Client: My target is a DUF1826 domain-containing protein from Gammaproteobacteria: MPSSLPGRPLSPEPPRHLVGKDSRVTHHINEPEVNLTLWRRTPLEAVAREVARLQAADLPDIRCRTSPPTFDADMGALLTGQGLDPKIFGAWRADLRRLADLFFAFCAGREVTTRLETTDVDGCPRFHVDRTHLRLLCTYRGPGTEWLTDAQVDRDAQASGASNTHIIRFGEPSRLEPFWVGILKGDAYPGNAGRGLVHRSPPIAGSGQTRVLFCLDC

The starting design is a 70-residue minibinder: MKIELDEVRIIYKDGIEVIYSLDGILISDPEEDPTAIIVQTPKGKLVIPTKETKKVILYKGNKKLIIKLK

Computed backbone of the complex, before any changes:
């Protein structure tokens, strides 16, 4: 069901990436050709204050399955399991629920894995593609995920293990700023094999920053 | 001479951005018709109304052309 954006161009094909300040931009993620929907939302002050309390060692890369009825309990258990008091993080947990509800709607009953992570070390610094169907990313603090358009990426170089300088054909990577919500397609999405969004974790080691990341996969 | 491109980024006045990855040729002339930027693709024409658009960035490899509208 094609929906032209009001006051937008007439095009023979849907766009590849959509960026907007309204959460409804994410409703386009399951359209053919759309590889990323990016919701550029204003930071939530109460959430920002809560996540400012976190230290890099607080939430190691712990992954668990989750579902709509169990999500709140799963997030609470994740925090208490790491010695954190969930009552201190009420606004953050409410926002995590809001993003999860959005993502559950797109996964069509597929199993969802969640990851809630604090870190001050580099993750995967090479540009790569997820093997999943869909991924939601939100960085609540610190540098956000970097990504490339199709025109910017040499797919053969990426697949063959080449360095980032060879993977990037031109220009600078785009970046998810704090609180922005990206939903992206991986290679397992039907019709998207070899075409998933190319992205990486930002460099952070030695910067004095702590990155706080929420990730959902399906 | 027409300008070949492989990516079009449209920044609208309301802050929405749309990115097309396509094989295209810029065919519009603002002196002839200032109301639209038109890119010919193999599948048809991408027609970008200028009234609602803040900026259009056209890429061909390392080259880019920025069209600022107001």

Where does it sit?

Consultant: The binder's second strand pairs, backbone to backbone, with the target strand running from Arg16 to Val19. Its first strand meets target Thr149 and Ala151, a loop reaches target Phe170, and other residues lie along the target's N-terminal loop. Every structure and outcome here comes from computation, not from an assay.

Client: For the first trial, how does the variant with Glu7→Trp, Tyr12→Trp and Leu22→Arg compare with the start?

Consultant: It is predicted to bind more weakly. In the starting binder, Glu7 hydrogen-bonds to target Thr149, Tyr12 rests against target Arg8, and Leu22 grazes target Glu13. The variant cannot be placed reliably, and no single mutation can be blamed. The start remains the incumbent, the best design so far and the basis for the next trial.

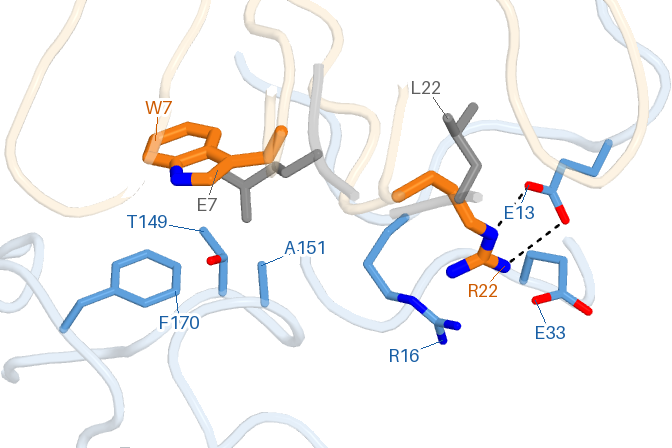
Glu7→Trp and Leu22→Arg are shown with target Glu13, Thr149 and Ala151, with old side chains gray, new ones orange and target residues blue. Only one of the repeated predictions is pictured each time, with dashes for its possible hydrogen bonds; the text follows the consensus of the predictions, so the two can differ.

Client: Does Lys43→Arg weaken or strengthen the association?

Consultant: It strengthens it in the prediction. This binder loop residue keeps its contacts with target Pro12 and Glu13 and adds Pro14. Arginine's broad, flat tip may cover that proline-rich stretch better. Arg43 is carried forward.

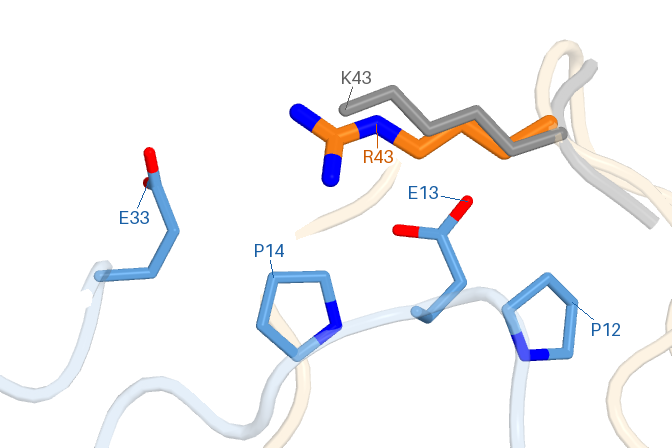
Lys43→Arg is shown with target Pro12, Glu13 and Pro14.

Client: Is Glu17→Met worth synthesizing for tighter binding?

Consultant: Likely yes, as the predicted gain is large. Both residues pair with the backbone of target Val19 and lie against it, but methionine gives up a salt bridge to target Arg40. A flexible, nonpolar chain probably suits the valine better than a charge that is costly to shield from water. Met17 joins the incumbent.

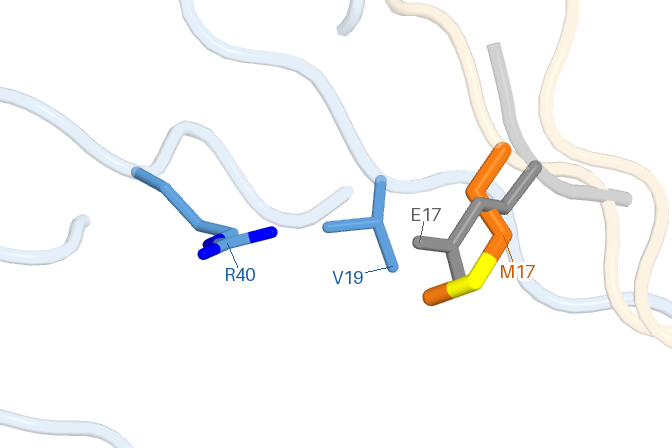
Glu17→Met is shown with target Val19 and Arg40.

Client: If I introduce Glu7→Leu, Tyr20→Glu and Asn62→His, does binding go down?

Consultant: Yes, predicted binding drops sharply. The incumbent's Glu7 bonds to target Thr149, its Tyr20 now leans on target Arg16, and its Asn62 hydrogen-bonds to the backbone of target Gly171. No trustworthy arrangement emerges for the variant, so I cannot say which contacts survive.

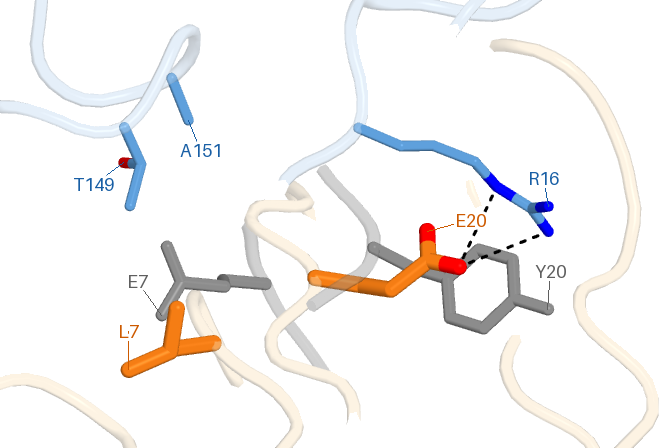
Tyr20→Glu and Glu7→Leu are shown with target Arg16, Thr149 and Ala151.

Client: Suppose Glu7→Asp is introduced. What happens?

Consultant: Binding probably weakens a great deal. The shorter acid still hydrogen-bonds to target Thr149, but its packing moves from there to Ala151. New contacts elsewhere, with target Leu5 and Phe170, do not compensate. Glutamate's reach seems to matter, since charge alone is not enough.

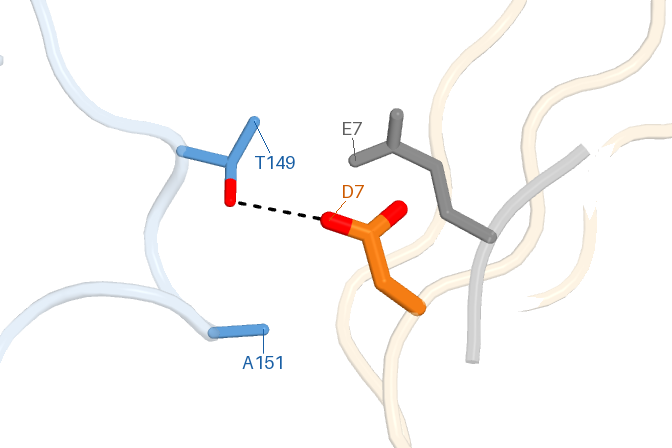
Glu7→Asp is shown with target Thr149 and Ala151.

Client: Rank Met17→Phe against the incumbent. Which binds more strongly?

Consultant: The incumbent, by a wide predicted margin. Phenylalanine keeps both the backbone pairing and the packing with target Val19, and the binder even adds contacts with target Ala151 and Phe170. The contacts do not explain the loss; perhaps a rigid ring fits less well than a pliable chain.

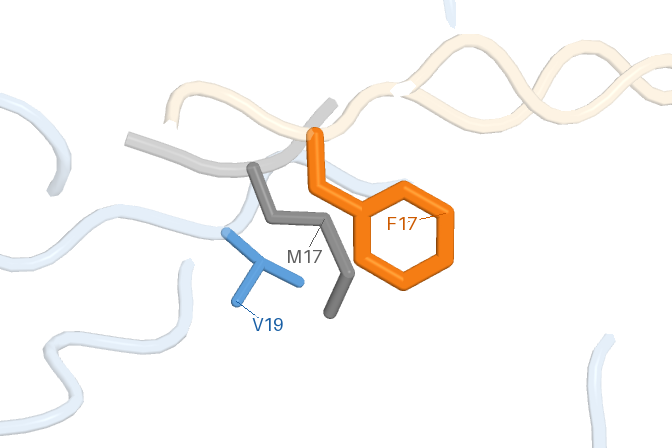
Met17→Phe is shown with target Val19.

Client: How does the variant with Val18→Glu and Ile19→Val bind?

Consultant: Far more weakly than the incumbent, by prediction. In the binder's pairing strand, Val18 touches target Leu18, while Ile19 pairs with target His17 and touches Thr149. The variant has no dependable placement. Either the added charge or the trimmed side chain could disturb this central packing.

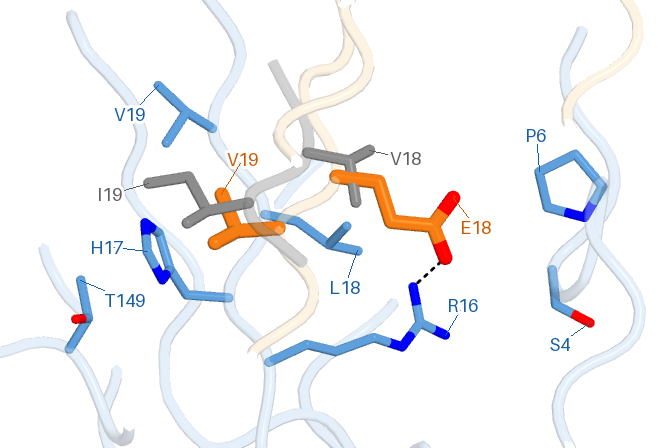
Ile19→Val and Val18→Glu are shown with target His17, Leu18 and Thr149.

Client: Does Asn62→Trp strengthen or weaken the association?

Consultant: It does neither, as modelled. The hydrogen bond to target Gly171 gives way to packing against Phe170 and Gly171, and the binder shifts. The trade may simply be even. The incumbent keeps Asn62.

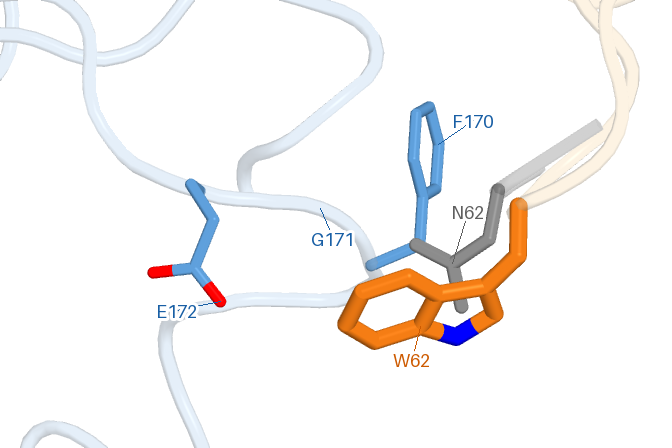
Asn62→Trp is shown with target Phe170, Gly171 and Glu172.

Client: Is Val18→Gln with Tyr20→Glu worth making?

Consultant: No, it is expected to bind worse. Gln18 keeps the contact with target Leu18 and adds Arg16, while Glu20 stays against target Arg16 and forms a salt bridge with it. That bridge may not repay the loss of nonpolar surface, though the two mutations cannot be separated.

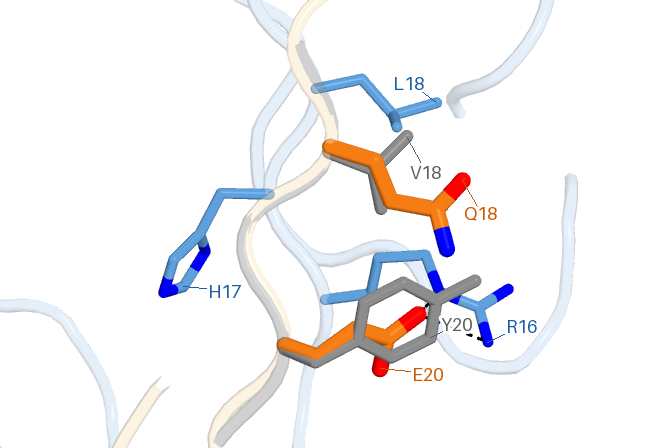
Val18→Gln and Tyr20→Glu are shown with target Arg16, His17 and Leu18.

Client: With Glu7→Asp and Val18→Glu together, does binding go down?

Consultant: Yes, computed binding falls steeply. Asp7 loses glutamate's hold on target Thr149, while Glu18 stays on target Leu18 and gains a salt bridge to Arg16. The binder shifts, and its Ile19 trades packing on target His17 for Val19. Glu7→Asp is very costly by itself, so Glu18's share is unclear.

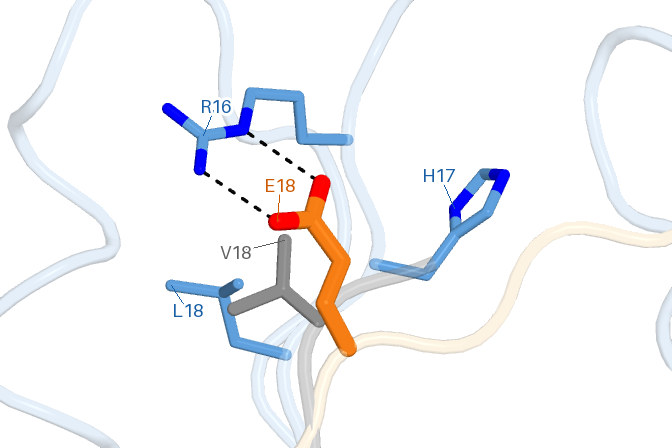
Val18→Glu is shown with target Arg16, His17 and Leu18.

Client: Suppose I introduce Gly15→Tyr, Ile16→Met and Gly61→Ser. What follows?

Consultant: Binding is expected to weaken greatly. The incumbent's Ile16 sits against target Val25, its Gly15 skims target Val19 and Gly20, and its Gly61 brushes target Phe170. The variant docks differently, and none of the new residues holds a lasting contact. Which mutation causes this is unresolved.

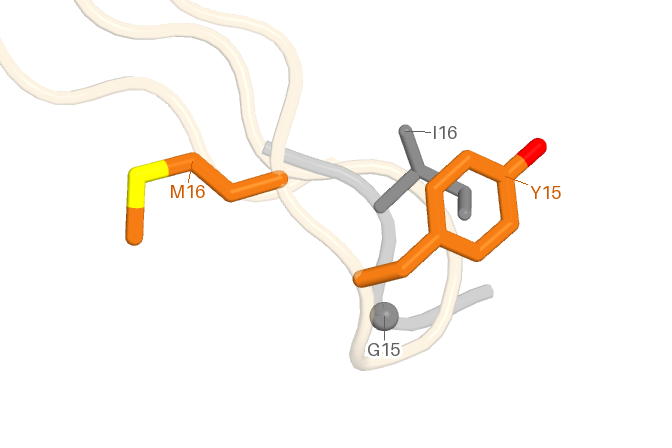
Ile16→Met and Gly15→Tyr are shown with the old binder laid onto the new pose and no target residue close enough to draw.

Client: Which ranks higher, Asn62→Leu or the incumbent?

Consultant: Neither; their predicted binding looks equivalent. Leucine loses the hydrogen bond to target Gly171 and only grazes that residue and Phe170. Together with the tryptophan trial, this suggests the bond is dispensable. The incumbent stays.

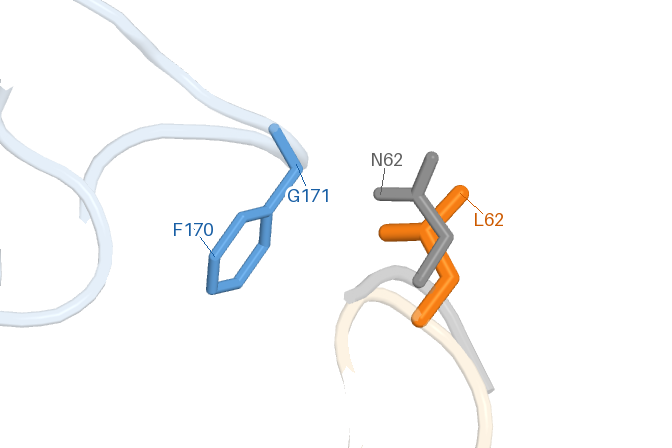
Asn62→Leu is shown with target Phe170 and Gly171.

Client: Describe how Val18→Glu with Arg43→Lys compares with the incumbent.

Consultant: It is predicted to bind much more weakly. Glu18 again keeps target Leu18 and bridges to Arg16. The incumbent's Arg43 hydrogen-bonds to the backbone of target Ser11 and lies against Glu13, whereas lysine makes only glancing contact with that loop. Undoing the earlier gain probably contributes, and the charge beside leucine may too.

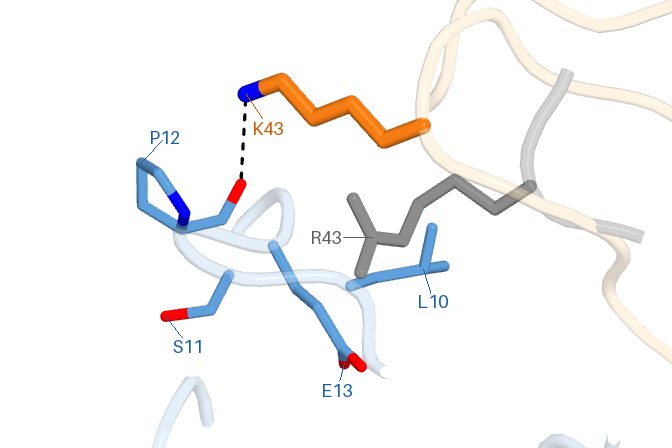
Arg43→Lys is shown with target Leu10, Ser11, Pro12 and Glu13.

Client: Does Glu7→Leu alone weaken or strengthen the association?

Consultant: It weakens it severely in the prediction. Leucine fits against target Thr149 and Ala151, but its side chain cannot make glutamate's hydrogen bond. Taken with the aspartate result, this suggests the position needs both length and a polar tip.

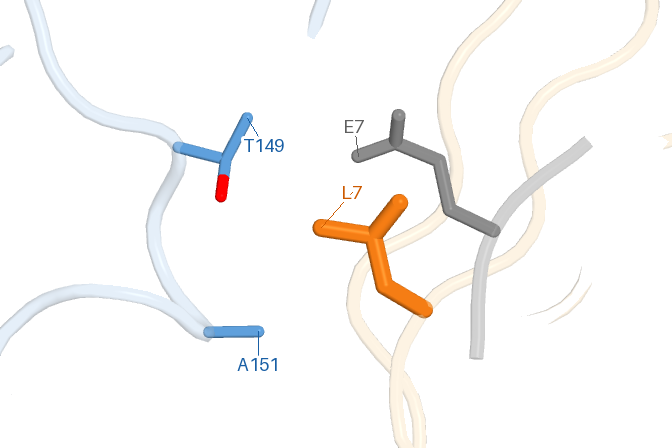
Glu7→Leu is shown with target Thr149 and Ala151.

Client: Is Glu7→Phe worth synthesizing?

Consultant: No, its predicted binding is far worse. The variant finds no reliable position, so its contacts are unknown. A phenyl ring cannot replace glutamate's hydrogen bond to target Thr149, and its bulk may also interfere.

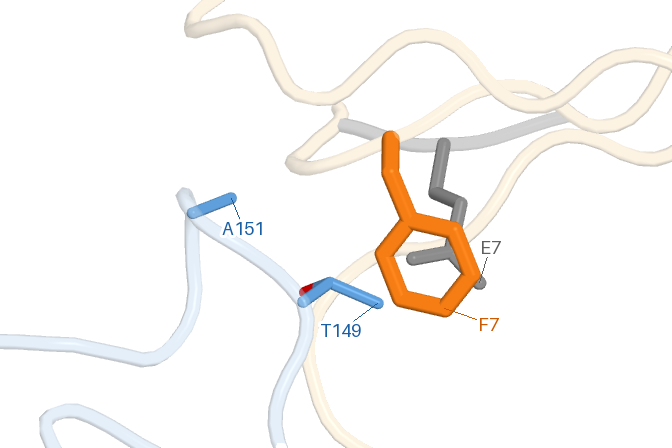
Glu7→Phe is shown with target Thr149 and Ala151.

Client: If I introduce Asp6→Asn and Tyr20→Met, does binding go down?

Consultant: No, predicted binding goes up. Binder residue 6 still touches target Phe170, and residue 20 still touches target Arg16, but the binder shifts and its Arg43 gains a hydrogen bond to target Ser11. Removing a charge beside the aromatic ring could help, as could a flexible chain along the arginine. Both mutations are carried forward, with the credit undivided.

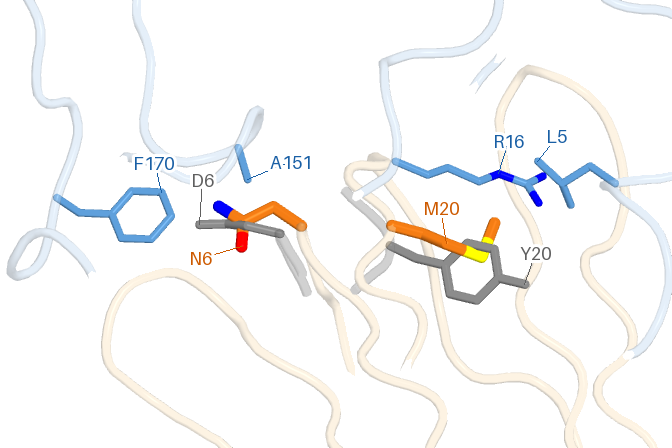
Tyr20→Met and Asp6→Asn are shown with target Arg16, Ala151 and Phe170.

Client: Suppose Gly61→Ile goes in. What happens to binding?

Consultant: It is expected to weaken. Isoleucine presses against target Phe170, which glycine hardly reaches, but binder Arg43 loses its hydrogen bond to target Ser11. A side chain branched so near the backbone may strain the loop and alter how the binder sits.

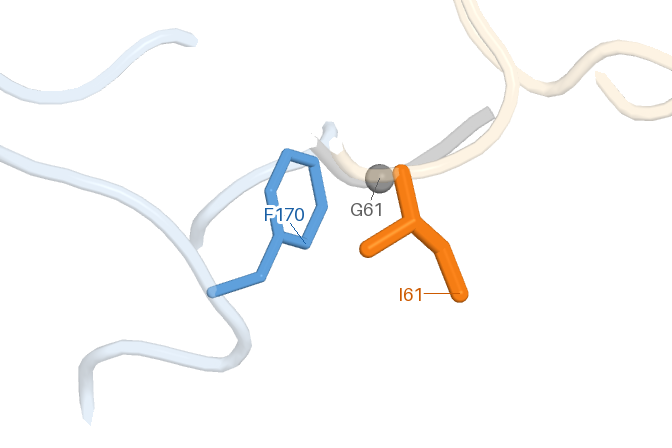
Gly61→Ile is shown with target Phe170.

Client: Rank the combination of Val18→Leu, Leu46→Tyr and Gly61→Tyr against the incumbent.

Consultant: The variant appears stronger in the prediction. Binder Leu18 keeps valine's nonpolar contact with target Leu18. On the binder's fifth strand, where leucine has no consistent partner, Tyr46 reaches target Gly7 and Arg8 and hydrogen-bonds to Arg16. Tyr61 turns glycine's faint touch on target Phe170 into packing between aromatic residues. Binder Ser21 also gains a hydrogen bond to target Asp150, while Arg43 leaves target Glu13. Any of the three mutations could be responsible, and all are kept.

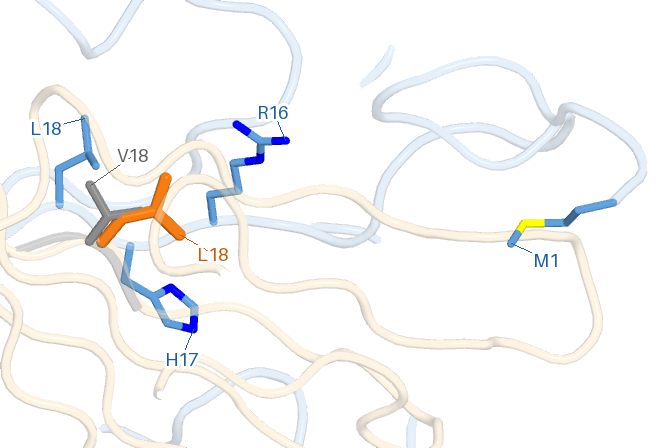
Val18→Leu is shown with target Met1, Arg16, His17 and Leu18.

Client: Which design is best overall?

Consultant: That last variant: MKIELNEVRIIYKDGIMLIMSLDGILISDPEEDPTAIIVQTPRGKYVIPTKETKKVILYKYNKKLIIKLK

It carries Asp6→Asn, Glu17→Met, Val18→Leu, Tyr20→Met, Lys43→Arg, Leu46→Tyr and Gly61→Tyr. It is predicted to bind far better than the start, with a confidently modelled interface.

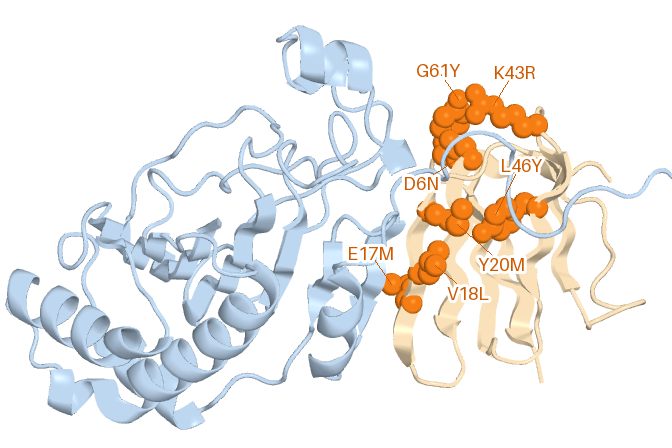
The final complex shows the target in pale blue and the binder in pale orange, with side chains that differ from the start as orange spheres.

Client: So what does this target want from a binder?

Consultant: The predictions favor a nonpolar strand at binder positions 16 to 20, paired with the backbone of target His17 and Val19. Methionine at 17 clearly beats glutamate or phenylalanine. Alongside it, they favor Glu7 for reaching and hydrogen-bonding to target Thr149, and arginine over lysine at 43. Binder Ser21 adds hydrogen bonds to target Asp150 and Ala151. The binder's Asn6, Leu18, Met20, Tyr46 and Tyr61 are supported only in combination, while position 62 tolerates tryptophan or leucine without gain.

They disfavor a shorter or nonpolar residue at 7 and isoleucine at 61. Glutamate at 18 or 20 appears only in losing combinations, even when it bridges to target Arg16, so an extra salt bridge is no guarantee of better predicted binding.